The target is a bacterial four helix bundle protein.

Target sequence: MELRGYKDLIVWQKSMDLVKFVYKITDQLPKQEQFVLTSQMLRAAISIPSNIAEGWSRNRKLEFIRFFEMAYASSSELETQLLICKDRYTKIDYNQALNLIVEIQKMLSKMIQNQKLNSNY

Starting nanobody (numbered sequentially along the chain, not by an antibody scheme): QVQLQESGGGLVQAGGSLRLSCAASAALSDLLLIGWYRQAPGKERAAAAAAFFFGGTIAADSVKGRFTISRDNAKNTVYLQMNSLKPEDTAVYYCAAIPFEGPRELYWGQGTQVTVSS

This is the structural model for those sequences.
Amino acid sequence: MELRGYKDLIVWQKSMDLVKFVYKITDQLPKQEQFVLTSQMLRAAISIPSNIAEGWSRNRKLEFIRFFEMAYASSSELETQLLICKDRYTKIDYNQALNLIVEIQKMLSKMIQNQKLNSNY
Amino acid sequence: QVQLQESGGGLVQAGGSLRLSCAASAALSDLLLIGWYRQAPGKERAAAAAAFFFGGTIAADSVKGRFTISRDNAKNTVYLQMNSLKPEDTAVYYCAAIPFEGPRELYWGQGTQVTVSS
């Protein structure tokens, strides 16, 4: 109904979906991972949409861009953690999460590049 | 703070096309978003399509695939190309923008009438 900004961003919506898939993965991990892979992967996953949303609240364009860069960095951290998790827990399905990360990274890269070109005017 | 001026509204037959323009008094790069809302008779004003300063766009489900938003940064102008128009698209169309600076509120144009006859 009303435009709310960051919630209307496809990259934010997909990053919220990514958090759901990461929870599905970490729910299948053994208790010994609770303070290792589970906590690290959820922290990185939640940071992606959180940084996108926080960038929206910033009144300066360069700070806005910086938060998108932090979201990208969190996506790379999570991707690494998912690959580590996949090597150890091979029976879990990682495909939806890894595919979403690639989509999110492409969107964030394009957004960051577009703003660097505009800022260098 | 930002002034917005719409143009291009009018009467069109169902299945036809129309292009709306919105000239902004500020550089488009100073706007967090700029886009189009519409208000049909007896309805609340609702977002139709918007463009973000980083190039991303959104569109309402009811207009997806039919409406395309584009921008000309040199002219500080955004466009709404409306194709395959339906009588239900009949509304006052408002240009709206949120500046980067300030309280993150929408600034509105005066509106342009689009009427789609069956």

Every structure and binding outcome here is a computational prediction rather than a measurement.

## Step 1: S29D

The S29D variant shows no predicted gain or loss, so the starting design stays the running best. This CDR1 position hydrogen-bonds to target K61 through its backbone, which serine and aspartate do equally well.

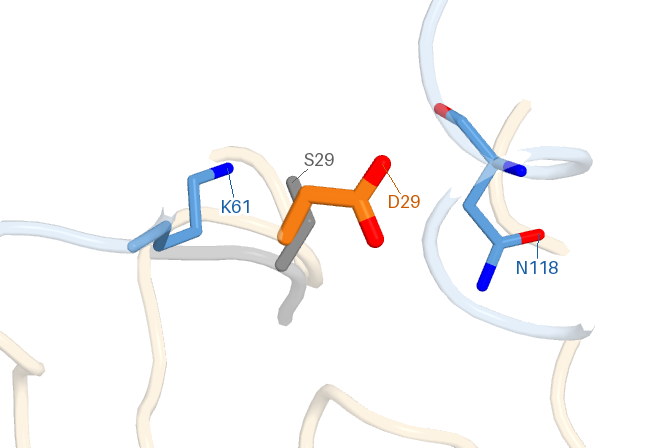
S29D near target K61 and N118, with the old side chain gray, the new one orange and target residues blue. Each close-up shows one of several predicted models, with close polar atoms joined by dashes; the discussion ignores those that don't recur across predictions.

## Step 2: I58G

As a result of I58G, predicted affinity is lost, and the mutation is dropped. Binder I58, in CDR2, rests against target L3, and with glycine the complex cannot be modelled confidently. Removing the side chain probably costs nonpolar contact and loosens the backbone.

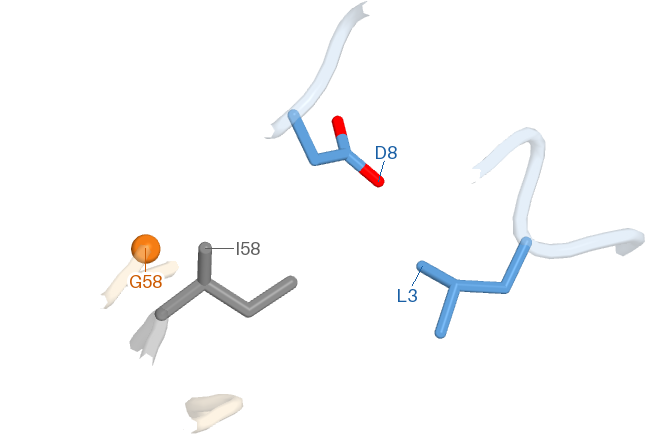
I58G with target L3 and D8.

## Step 3: F53R

Predicted affinity after F53R: reduced. Binder F53, in CDR2, lies against target K61, F64 and Q115. Arginine yields no reliable binding mode, plausibly because it replaces an aromatic contact with a positive charge beside the target's lysine. Phenylalanine stays.

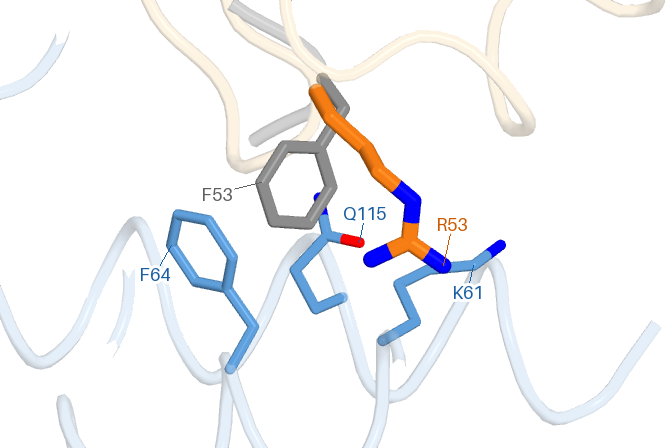
F53R laid onto the earlier pose, with target K61, F64 and Q115.

## Step 4: R104K

The R104K variant is predicted to bind about as well as the running best and is not adopted. In CDR3, R104 hydrogen-bonds to the backbone of target W56 and R58, whereas lysine bonds to target N59. One polar contact appears to substitute for another.

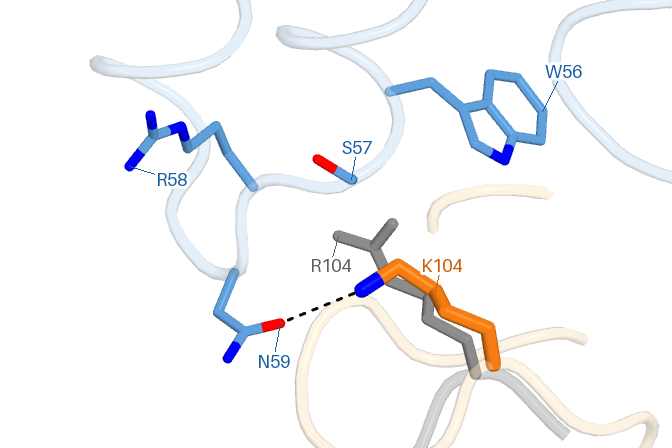
R104K with target W56, S57, R58 and N59.

## Step 5: L33A and G55K

As a result of L33A and G55K, predicted affinity falls, and both are discarded. Binder L33 (CDR1) contacts target L3, while binder G55 (CDR2) only grazes target N114. The variant has no trustworthy model. Lost nonpolar contact or crowding by the lysine could be responsible.

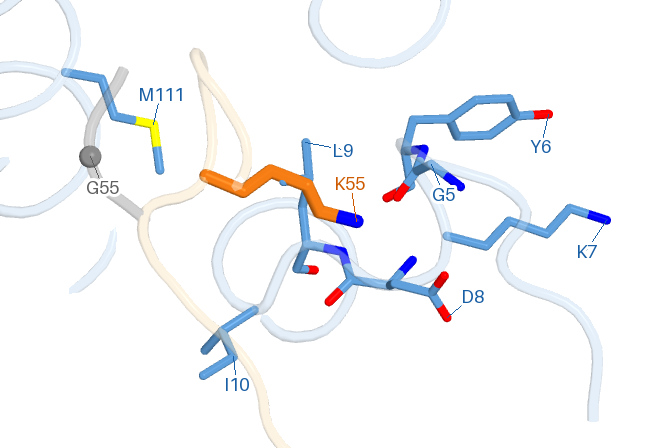
G55K laid onto the earlier pose, with target G5 through I10 and M111.

## Step 6: F53Q and R104T

Predicted affinity after F53Q and R104T: reduced, so neither is kept. The pair removes the ring beside target F64 and the arginine that reaches the backbone of target W56 and R58, and the binder's placement becomes uncertain. This fits a need for the ring, as in step 3, but threonine may contribute.

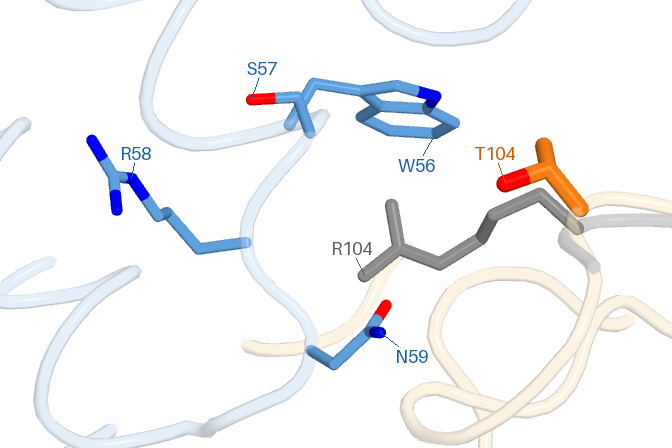
R104T laid onto the earlier pose, with target W56, S57, R58 and N59.

## Step 7: S29T

The S29T variant brings no predicted gain or loss, and serine stays. Threonine keeps the backbone bond to target K61 and adds a contact with target N118, which apparently counts for little.

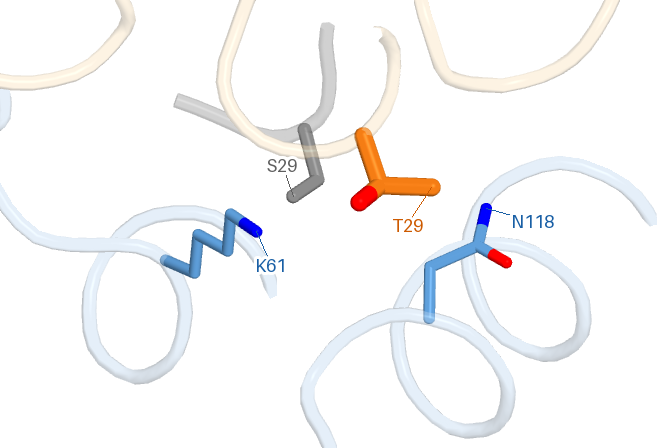
S29T with target K61 and N118.

## Step 8: F54D

As a result of F54D, predicted affinity rises sharply, making this the running best. Binder F54, in CDR2, sits among target L9, F68, M111 and Q115, and aspartate retains only the M111 contact.

The surrounding interface rearranges. Binder F53 reaches target L9, binder F52 meets target D8, and framework A47 forms a backbone bond with target M1. Binder S29 and F53 lose their backbone bonds to target K61 and Q115, respectively. The smaller residue may allow the nanobody to seat itself better.

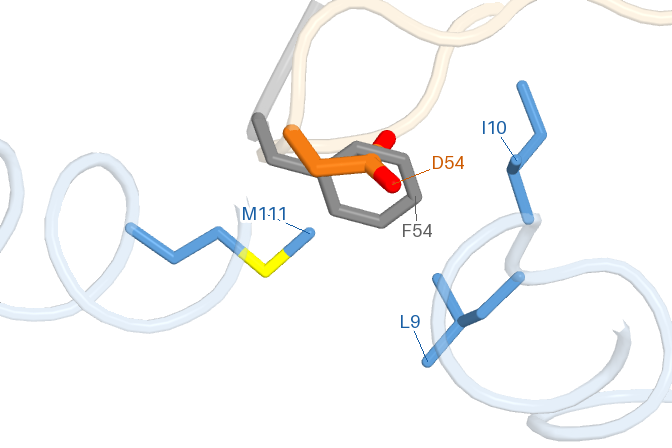
F54D with target L9, I10 and M111, the old binder laid onto the new pose.

## Step 9: I58P

Predicted affinity after I58P: improved, and the variant becomes the running best. Binder I58 now touches target M1 and L3, while proline touches only M1. The contacts do not explain the gain. Proline may stiffen the end of CDR2, which would also fit the loss with flexible glycine.

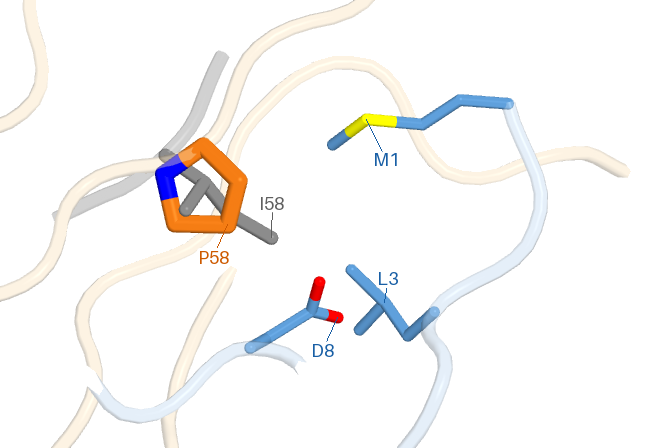
I58P with target M1, L3 and D8.

## Step 10: E101D

The E101D variant is dropped, as it is predicted to bind worse. Binder E101, in CDR3, lies along target R60 and K61 and hydrogen-bonds to the K61 backbone. Aspartate keeps the bond but loses the other contacts, suggesting that this basic patch needs glutamate's reach as well as its charge.

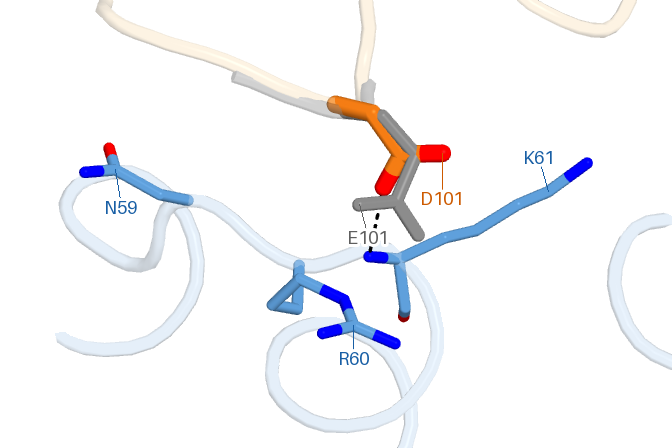
E101D with target N59, R60 and K61.

## Step 11: D54F and G102P

As a result of D54F and G102P, predicted affinity drops steeply, and neither is kept. In the running best, binder D54 touches target L9 and M111 and hydrogen-bonds to the backbone of target I10 and V11. Binder G102 (CDR3) makes a backbone bond with target N59.

No dependable model emerges for the variant. Phenylalanine undoes step 8, and proline lacks an amide hydrogen and restricts the loop, so both could contribute.

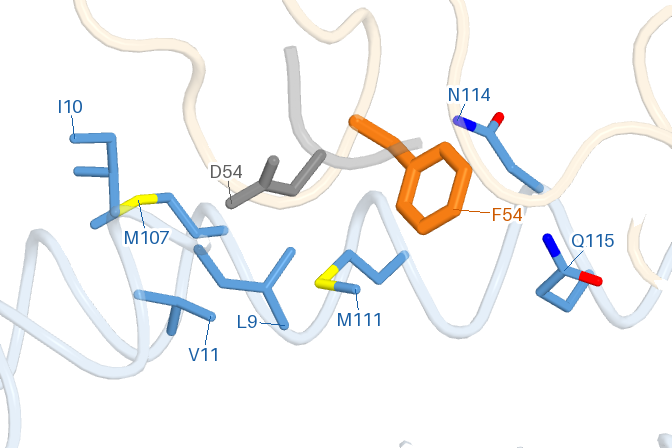
D54F with target L9, I10, V11, M107, M111, N114 and Q115.

## Step 12: S29D and L32K

Predicted affinity after S29D and L32K: improved, and both enter the running best. Binder S29 by now bonds to target Q115 and N118, and aspartate keeps both partners through its backbone. In CDR1, lysine preserves leucine's contact with target W56 and adds hydrogen bonds to the backbone of target W56 and R58. Binder R104 gives up those bonds and settles against target S57.

Lysine suits the site chemically, with a carbon chain for the tryptophan and an amine for backbone carbonyls. However, S29D was neutral only in the earlier pose, so neither mutation can take sole credit.

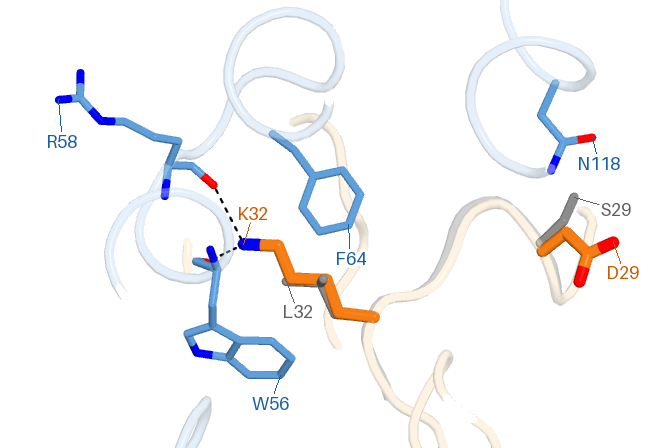
L32K and S29D with target W56, R58, F64 and N118.

## Step 13: D54W

The D54W variant is predicted to bind far worse and is dropped. Tryptophan spreads across target L9, W56, F64, F68 and M111 but gives up aspartate's bonds to the target I10 and V11 backbone. Binder D30 also loses its salt bridge to target K61, and binder L33 leaves target W56. As with phenylalanine, a large ring here seems to force a poorer arrangement despite its broad nonpolar contact.

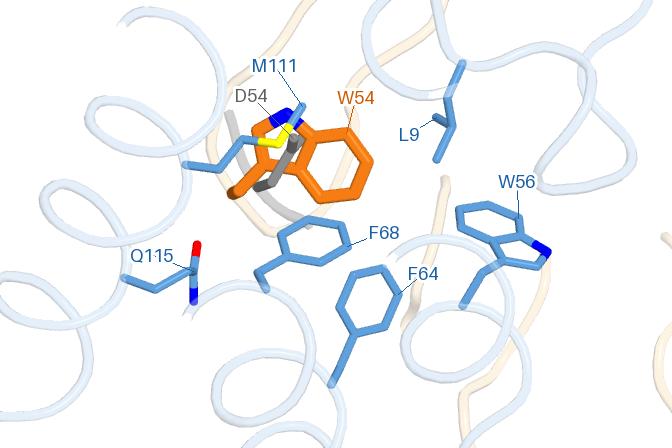
D54W with target L9, W56, F64, F68, M111 and Q115, the old binder laid onto the new pose.

## Step 14: P58M and R104D

As a result of P58M and R104D, much predicted affinity is lost, and both are discarded. Methionine extends proline's contact with target M1 to L3 and D8. Aspartate loses arginine's hold on target S57 and only brushes N59, while binder D54 loses its bond to target V11. Added flexibility, the shorter acidic side chain, or both may be responsible.

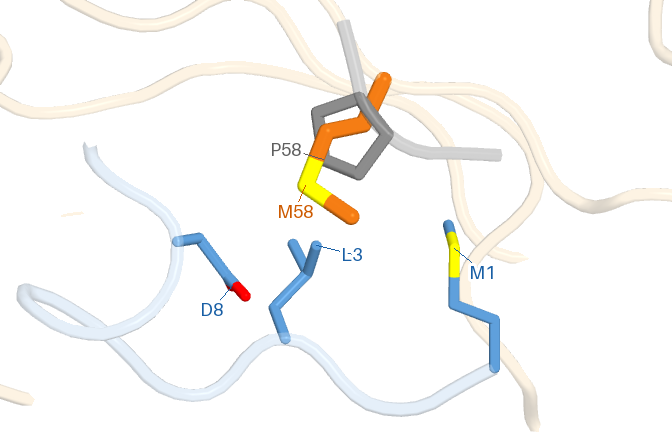
P58M with target M1, L3 and D8.

## Step 15: D54G

Predicted affinity after D54G: reduced, so aspartate stays. Glycine scarcely reaches target M111 and loses the bonds to target I10 and V11. Binder F53 slips off target L9, and binder E101 loses its salt bridge to target R60. Small size alone seems insufficient, and the carboxylate probably anchors CDR2.

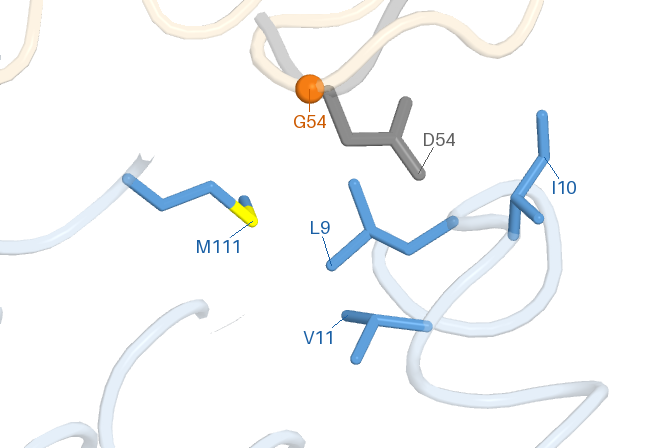
D54G with target L9, I10, V11 and M111.

## Step 16: R104Q

The R104Q variant shows no predicted gain or loss, and arginine stays. Glutamine trades the contact and hydrogen bond with target S57 for contacts with target R58 and N59. A positive charge therefore appears dispensable here.

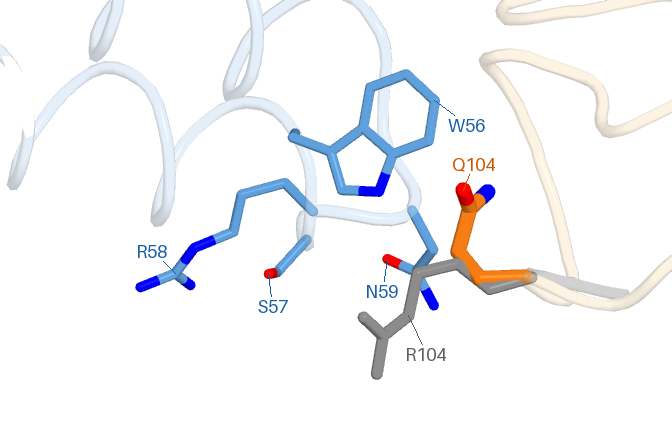
R104Q with target W56, S57, R58 and N59.

## What the target wants

The overall best design comes from step 12 and carries S29D, L32K, F54D and I58P. It is predicted to bind far better than the start, with a confidently modelled interface.

Final sequence: QVQLQESGGGLVQAGGSLRLSCAASAALDDLKLIGWYRQAPGKERAAAAAAFFDGGTPAADSVKGRFTISRDNAKNTVYLQMNSLKPEDTAVYYCAAIPFEGPRELYWGQGTQVTVSS

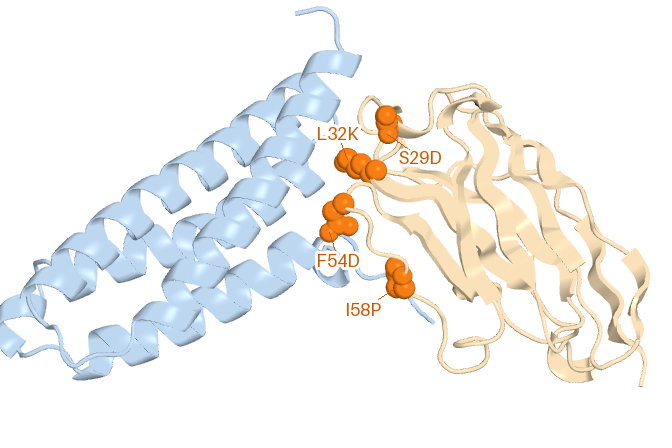
The final complex, with the target pale blue, the binder pale orange and side chains that differ from the start as orange spheres.

The predictions favor an aromatic ring at binder position 53, where phenylalanine ends up against target L9, W56, F64, F68 and M111, with binder F52 alongside. Position 54 does best with aspartate, which bonds to the backbone of target I10 and V11. Proline is favored at binder position 58, beside target M1, and binder L33, Y37, A47 and A50 surround target L3.

On the polar side, the models favor binder E101 at target R60 and K61, joined by a salt bridge from binder D30 to K61. Binder K32, introduced together with D29, engages target W56 and the nearby backbone. Binder position 29 tolerates small polar residues, and position 104 tolerates long polar ones.

The predictions argue against large aromatics or glycine at binder position 54, arginine at 53, glycine at 58 and a shorter acid at 101. They also disfavor L33A with G55K, F53Q with R104T, D54F with G102P, and P58M with R104D, though the share of each mutation is unresolved.